Biochemist: A loop arginine stands out among the many acidic residues at this site. The target is a TetR family transcriptional regulator C-terminal domain-containing protein from Alphaproteobacteria, and the binder is a nanobody, numbered sequentially along its chain.

Target: MWRAAADEIVEDADPREALGSYIDTKMELARTRPYGSMVWANEIIQGAPIVQDYLETELRSWTEERVNVIHKWIAAGKIRPISPKHLLFTIWATTQHYADFKHQISTLNEGSDLNDAQWEETKQAVKELLLFGICH

Starting nanobody: EVQLVESGGGLVQAGGSLRLSCAASGSDDPSIVQRWYRQAPGKQRELVASILHNGSTLYVDSVKGRFTISRDNAENTLYLQMNSLKPEDTAVYYCWDLGASESGEDYWGQGTQVTVSS

Predicted complex (target, then binder):
């Protein structure tokens, strides 16, 4: 499920469009599936007592596959050089924040969840912040 | 339970067109993103196109300008319009759907064969 969200990160795709679509999908998952994200975050914060094997196998393999695609985009001059791993980590941290810290965000939004218009604005802001310096 | 059923595949000559349909039934869980994938014999399944719930689309470079993904929410049907078909487009095409519900899963159709002859 979460791995399929990044299936758009492929060599045969434009980096701005692929990364933008990935960020949009991650933001929609954060909005609609916050509980699963919170359970994952809590598990990882505790040192992955249950999912350590998954981290060392499936997540690592998936991550390296995406890192290789980003390296190819950089080598082809399609995006500016950046650590592909740090790009992925930053995308995860920024998007998952809206699930993992949902209560804090609502509190700072006058006690209410972000509405549809606010959510669309947030997605555009996250994409602009993350992609401005790396995409042409 | 969501069930996805593709249709519209078939045999077509190079340069021709096909329109694939994917009818969804079962759940009233709204989609976050819907996609078309394809798998040629002996190859891994690969992304073709995506459409997000807000209508934004993505196409892989090899189909950009030739294929169009679209959705009819009233009919709960996803489409792929395939124009200027090439023999390299020959594959089984699958639709895919990711729902919004916390308990929802991603769903795959059974696939429809597209064969493009020279």
């Amino acid at each position: 499920m979460w791995r399929a969200a990044a299936d758009e990160i492929v060599e045969d795709a434009d980096p701005r469009e692929a990364l933008g679509s990935y960020i949009d999908t991650k933001m929609e998952l954060a909005r609609t599936r916050p509980y699963g994200s919170m359970v994952w975050a809590n598990e990882i914060i505790q040192g992955a007592p249950i999912v350590q094997d998954y981290l060392e196998t499936e997540l690592r393999s998936w991550t390296e596959e995406r890192v290789n695609v980003i390296h190819k985009w950089i080598a082809a001059g399609k995006i500016r050089p950046i650590s592909p791993k740090h790009l992925l980590f930053t995308i995860w941290a920024t998007t998952q924040h809206y699930a993992d810290f949902k209560h804090q965000i609502s509190t700072l939004n006058e006690g209410s969840d972000l509405n549809d218009a606010q959510w669309e604005e947030t997605k555009q802001a996250v994409k602009e912040l993350l992609l401005f310096g790396i995409c042409h | 339970e969501v069930q996805l059923v593709e249709s519209g595949g078939g045999l077509v000559q190079a340069g021709g067109s096909l329109r694939l349909s994917c009818a969804a039934s079962g759940s009233d869980d709204p989609s976050i993103v819907q996609r078309w994938y394809r798998q040629a014999p002996g190859k891994q399944r690969e992304l073709v196109a995506s459409i997000l719930h807000n209508g934004s689309t993505l196409y892989v470079d090899s189909v950009k300008g030739r294929f169009t993904i679209s959705r009819d929410n009233a009919e709960n049907t996803l489409y792929l319009q395939m124009n200027s078909l090439k023999p390299e487009d020959t594959a089984v095409y699958y639709c895919w759907d990711l729902g919004a519900s916390e308990s929802g899963e991603d769903y795959w159709g059974q696939g429809t064969q597209v064969t493009v002859s020279s």

Structural biologist: All structures and binding changes here are computed rather than measured. The best design so far serves as the baseline.

Biochemist: What does the nanobody's Glu105 to Ser do, in CDR3?

Structural biologist: Predicted affinity is essentially unchanged, so the baseline stays. Both residues only graze the target's Arg33, which suggests the negative charge contributes little.

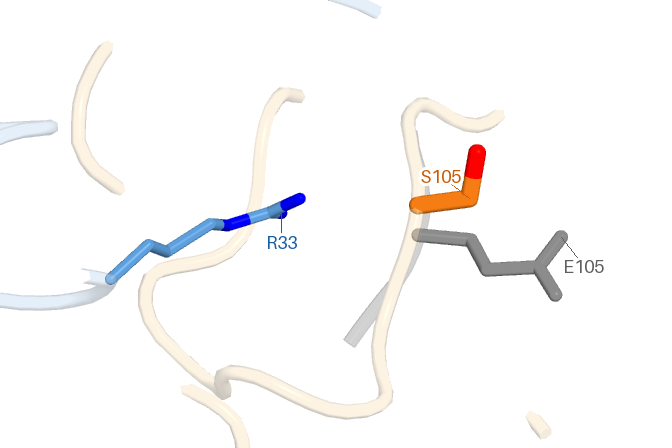
Glu105 to Ser near target Arg33, with the old side chain gray, the new one orange and target residues blue. Here and below, any dashes link polar atoms that lie close in one sampled model; a bond that most other predictions lack is treated as absent in the text.

Biochemist: And Ile32 to Pro, in CDR1?

Structural biologist: Predicted affinity falls sharply. Isoleucine rests against the target's helical Glu28 and Leu29, whereas proline just brushes Glu28 and Thr32. Contacts shift in the other CDRs too. Proline's short ring probably covers the helix poorly and may reshape the loop.

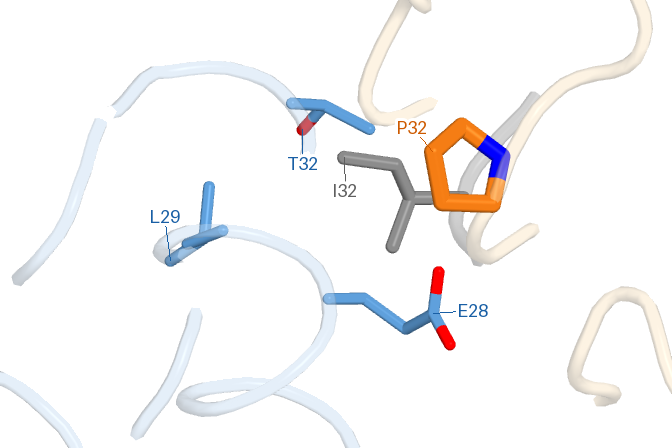
Ile32 to Pro, with target Glu28, Leu29 and Thr32.

Biochemist: What about Arg35 to Pro, also in CDR1?

Structural biologist: That is predicted to weaken binding greatly, and no reliable pose emerges. Arginine forms a salt bridge with the target's Glu8 and hydrogen bonds to the backbone of Ala4 and Ala5. Proline can supply neither.

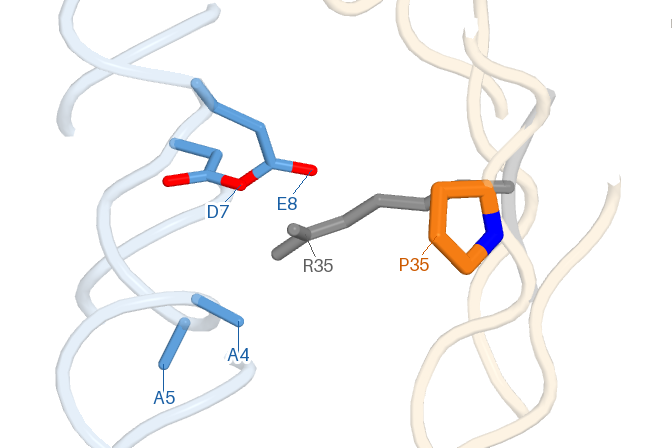
Arg35 to Pro laid onto the earlier pose, with target Ala4, Ala5, Asp7 and Glu8.

Biochemist: Leu52 to Gln, in CDR2?

Structural biologist: Predicted affinity rises, and this mutant becomes the baseline. Leucine simply lies against the target's Asp24. Glutamine keeps that contact and adds hydrogen bonds to Thr25 and to Ser21, including its backbone. An amide seems to suit this polar helix face.

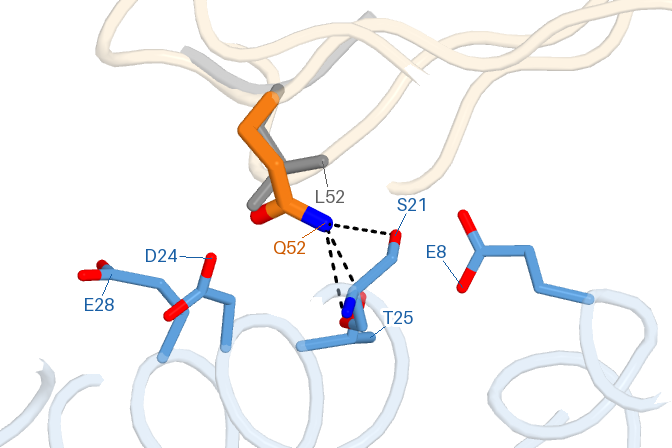
Leu52 to Gln, with target Ser21, Asp24 and Thr25.

Biochemist: How does Arg35 to Val fare?

Structural biologist: It is computed to be strongly unfavorable, with no dependable placement. In this baseline, arginine pairs with both Asp7 and Glu8 on the target. Valine lacks proline's backbone constraint, so the likely shared problem is losing the long, positive side chain.

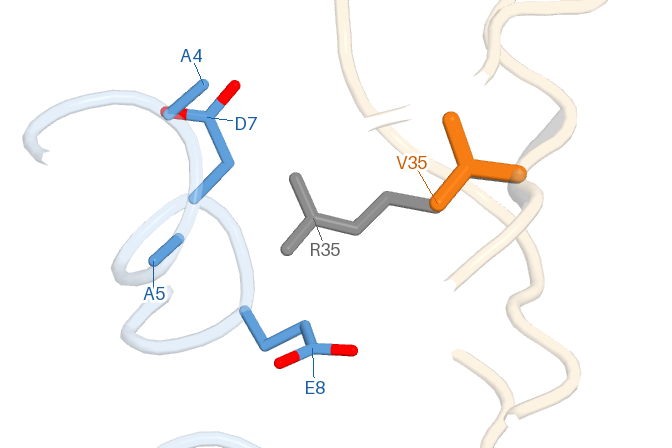
Arg35 to Val laid onto the earlier pose, with target Ala4, Ala5, Asp7 and Glu8.

Biochemist: Take Ile32 to Val together with two CDR3 mutations, Leu98 to Gln and Ala100 to Asp.

Structural biologist: The mutant is predicted to bind far more weakly. Val32 keeps the target's Leu29 but trades Glu28 for Thr25. Gln98 makes only glancing contacts where leucine pressed against Met1 and Leu29, and Asp100 gives up alanine's contact with Thr32. Lost nonpolar packing is plausible, but the blame cannot be divided.

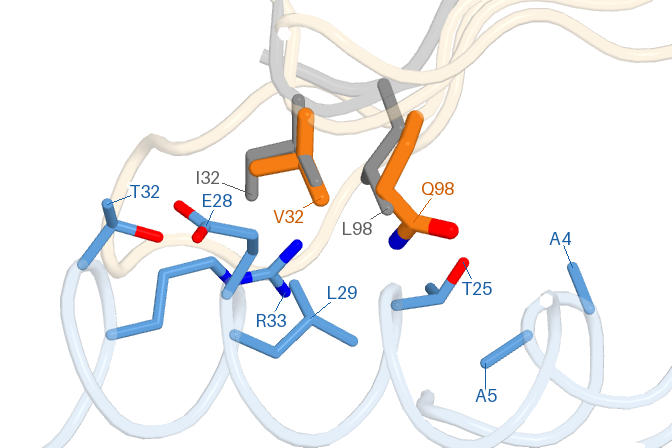
Ile32 to Val and Leu98 to Gln, with target Thr25, Glu28, Leu29 and Arg33.

Biochemist: Arg35 to Ala, with Gly99 to Tyr and Glu105 to Lys?

Structural biologist: Predicted affinity is much lower. The nanobody sits differently, and none of the three new residues holds a stable contact. Arg35's salt bridges are gone, as is Gly99's backbone hydrogen bond to the target's Arg33. Losing the arginine could suffice, though it isn't isolated here.

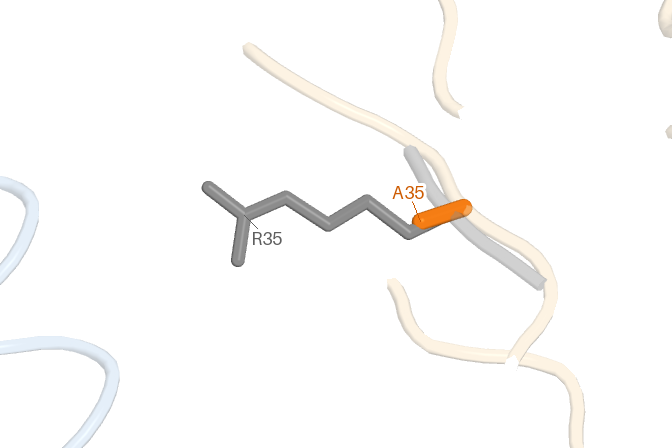
Arg35 to Ala, with the old binder laid onto the new pose and no target residue close enough to draw.

Biochemist: What if Ile32 to Pro is combined with Leu58 to Thr in CDR2 and Glu102 to Asp in CDR3?

Structural biologist: Predicted affinity falls steeply, and the pose is uncertain. In the baseline, Leu58 nestles against the target's Glu8, Glu17 and Ala18, while Glu102 reaches Arg33, Tyr35 and Gly36. Shorter replacements may fall short, but Pro32 is already costly alone.

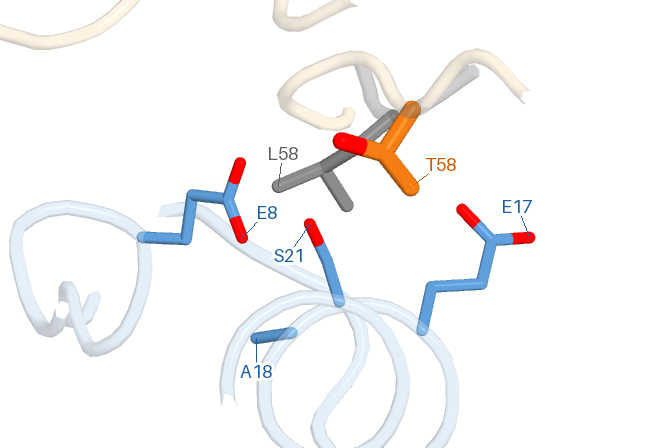
Leu58 to Thr, with target Glu8, Glu17, Ala18 and Ser21.

Biochemist: Ser101 to Asn, in CDR3?

Structural biologist: Predicted affinity holds about level, and the baseline stands. Both residues hydrogen bond to the target's Arg33 through their backbone, which probably makes the side chain secondary.

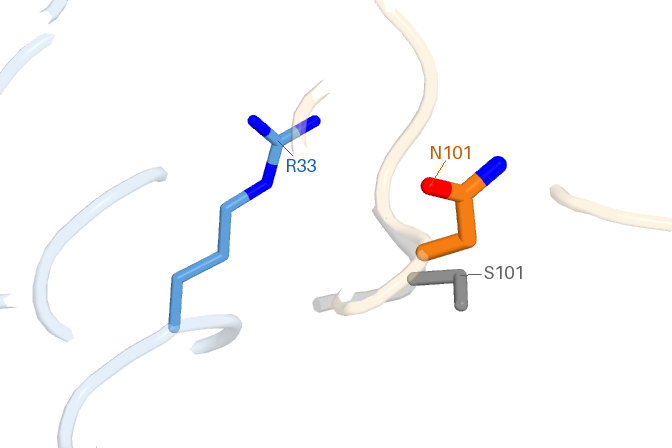
Ser101 to Asn, with target Arg33.

Biochemist: How about Val33 to Ile in CDR1, plus Trp96 to Tyr and Gly104 to Ala in CDR3?

Structural biologist: This mutant is predicted to bind more tightly, so all three mutations enter the baseline. Ile33, like valine, only skims the target, Tyr96 touches Ala4 more lightly than tryptophan, and Ala104 keeps the backbone bond to Arg33. The nanobody's Ile32 gains packing against Thr25, while its Arg35 loses the bond to Ala5. These contacts don't clearly explain the gain, and no single mutation can take credit.

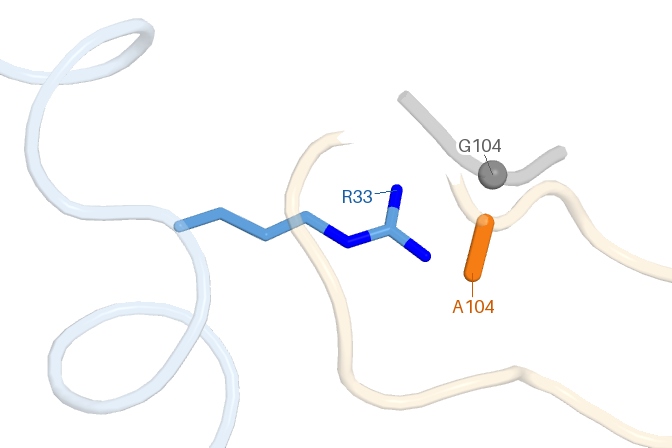
Gly104 to Ala, with target Arg33.

Biochemist: And Ser101 to Tyr?

Structural biologist: It is computed to be roughly neutral and isn't kept. The backbone bond to the target's Arg33 disappears, while tyrosine settles against Thr32. One contact may offset the other.

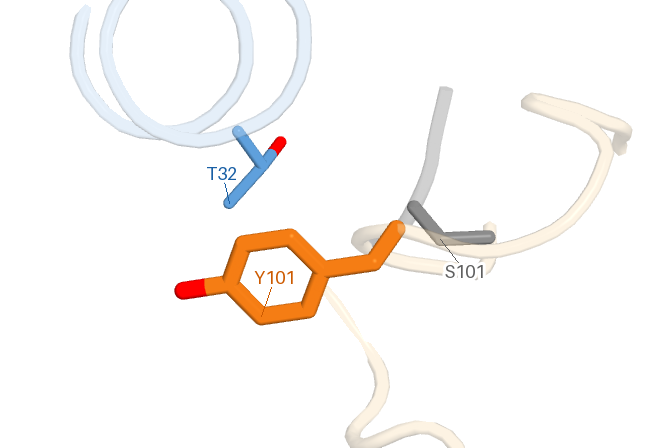
Ser101 to Tyr, with target Thr32.

Biochemist: What happens with Leu58 to Asn?

Structural biologist: Predicted affinity is far lower. Leucine's packing on the target's Glu8, Glu17 and Ala18 gives way to faint contacts with Glu17, Ala18 and Ser21. Despite its charges, this patch seems to suit a hydrophobic group, which can lie against alanine and the glutamates' carbon stems.

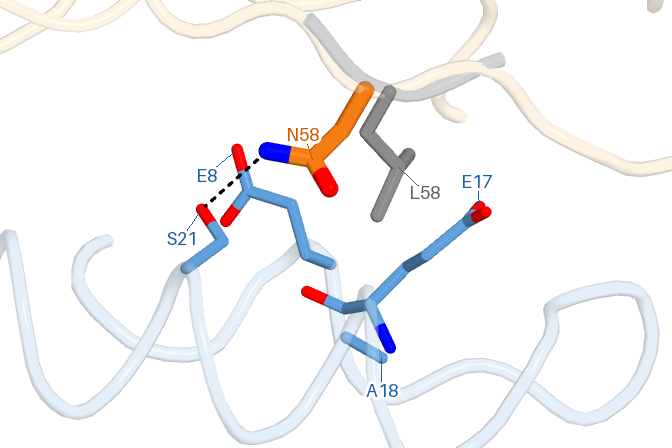
Leu58 to Asn, with target Glu8, Glu17, Ala18 and Ser21.

Biochemist: Ile32 to Thr, Leu58 to Tyr and Ser101 to Ala together?

Structural biologist: The combination is computed to be highly unfavorable, and no trustworthy pose results. Threonine makes the helix contact at 32 more polar, and tyrosine may be too bulky for leucine's place. Position 101 tolerates other substitutions, so I suspect the first two, without being able to separate them.

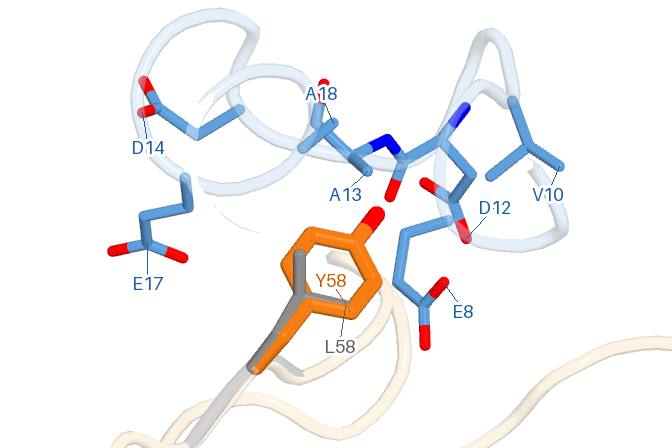
Leu58 to Tyr laid onto the earlier pose, with target Glu8, Glu17 and Ala18.

Biochemist: Ile32 to Leu, with Ala100 to Ile and Ala104 to Val?

Structural biologist: They are predicted to weaken binding substantially. Leu32 still meets the target's Glu28 and Leu29, exchanging Thr25 for Thr32. Ile100 and Val104, however, lose the alanines' backbone bonds to Thr32 and Arg33, and the nanobody's Glu102 stops packing on Arg33. Branched side chains may keep CDR3 from lying close, though Leu32 could contribute.

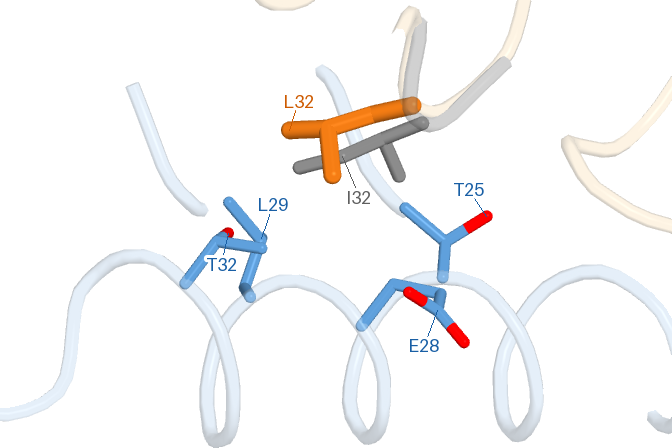
Ile32 to Leu, with target Thr25, Glu28, Leu29 and Thr32.

Biochemist: What does Gln52 to Met do?

Structural biologist: Predicted affinity falls. Methionine retains contact with the target's Asp24 but loses the hydrogen bonds to Ser21 and Thr25, and the nanobody's Asn54 loses its bond to Glu120. As with leucine, packing alone appears to be worth less than the amide.

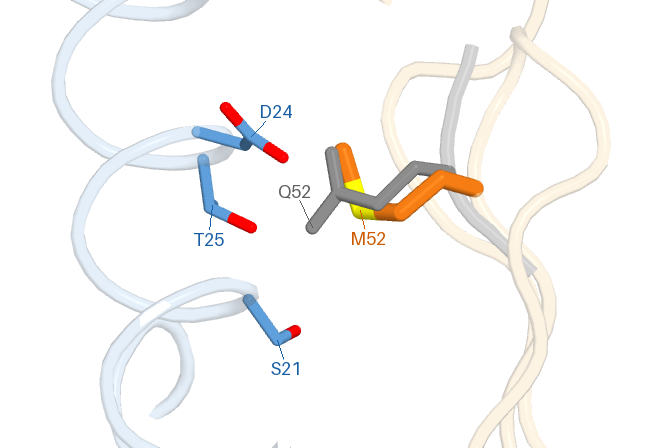
Gln52 to Met, with target Ser21, Asp24 and Thr25.

Biochemist: And Asp106 to Val, in CDR3?

Structural biologist: It is predicted to bind more weakly. Aspartate hardly reaches the target's Met1 and Ala4, whereas valine packs against Met1, and the nanobody's Asp61 gains a salt bridge to Lys78. Those added contacts leave the loss unexplained.

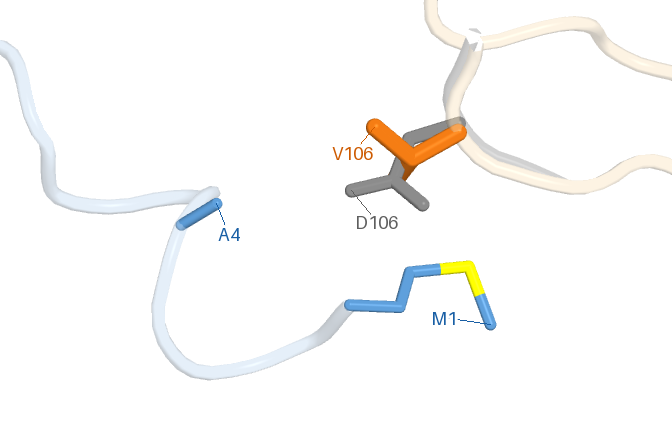
Asp106 to Val, with target Met1 and Ala4.

Biochemist: Which design comes out best?

Structural biologist: The one carrying Val33 to Ile, Leu52 to Gln, Trp96 to Tyr and Gly104 to Ala. Its predicted affinity is much higher than the starting nanobody's, and its interface is modelled with confidence.

Final nanobody: EVQLVESGGGLVQAGGSLRLSCAASGSDDPSIIQRWYRQAPGKQRELVASIQHNGSTLYVDSVKGRFTISRDNAENTLYLQMNSLKPEDTAVYYCYDLGASESAEDYWGQGTQVTVSS

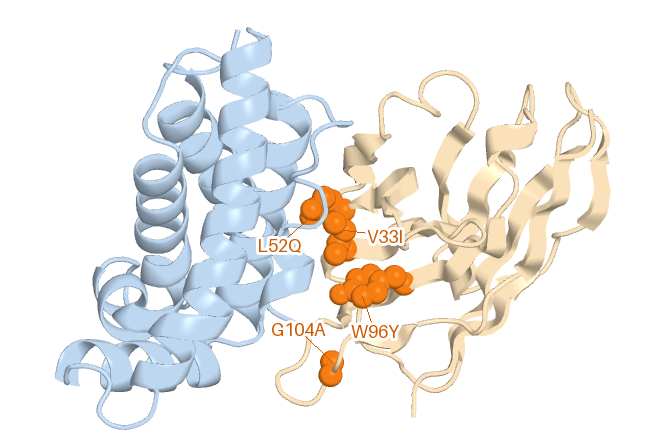
The final complex, with the target pale blue, the binder pale orange and side chains that differ from the start as orange spheres.

Biochemist: So what does this target want from a binder?

Structural biologist: The predictions favor arginine at binder position 35 against the target's Asp7 and Glu8, and glutamine at 52 to hydrogen bond with Ser21 and Thr25. They favor aliphatic packing from Ile32 on the helix around Leu29, and from Leu58 beside Ala18. CDR3 holds the target's Thr32 and Arg33 largely through its backbone, apparently helped by small residues at 99, 100 and 104, though the evidence comes from combined mutations. Framework contacts with Asp7, Glu8, Asp12 and Glu17 are present but untested. Positions 101 and 105 allow some variation. The predictions argue against removing Arg35 and against proline at 32, a nonpolar side chain at 52, a small polar one at 58 or valine at 106.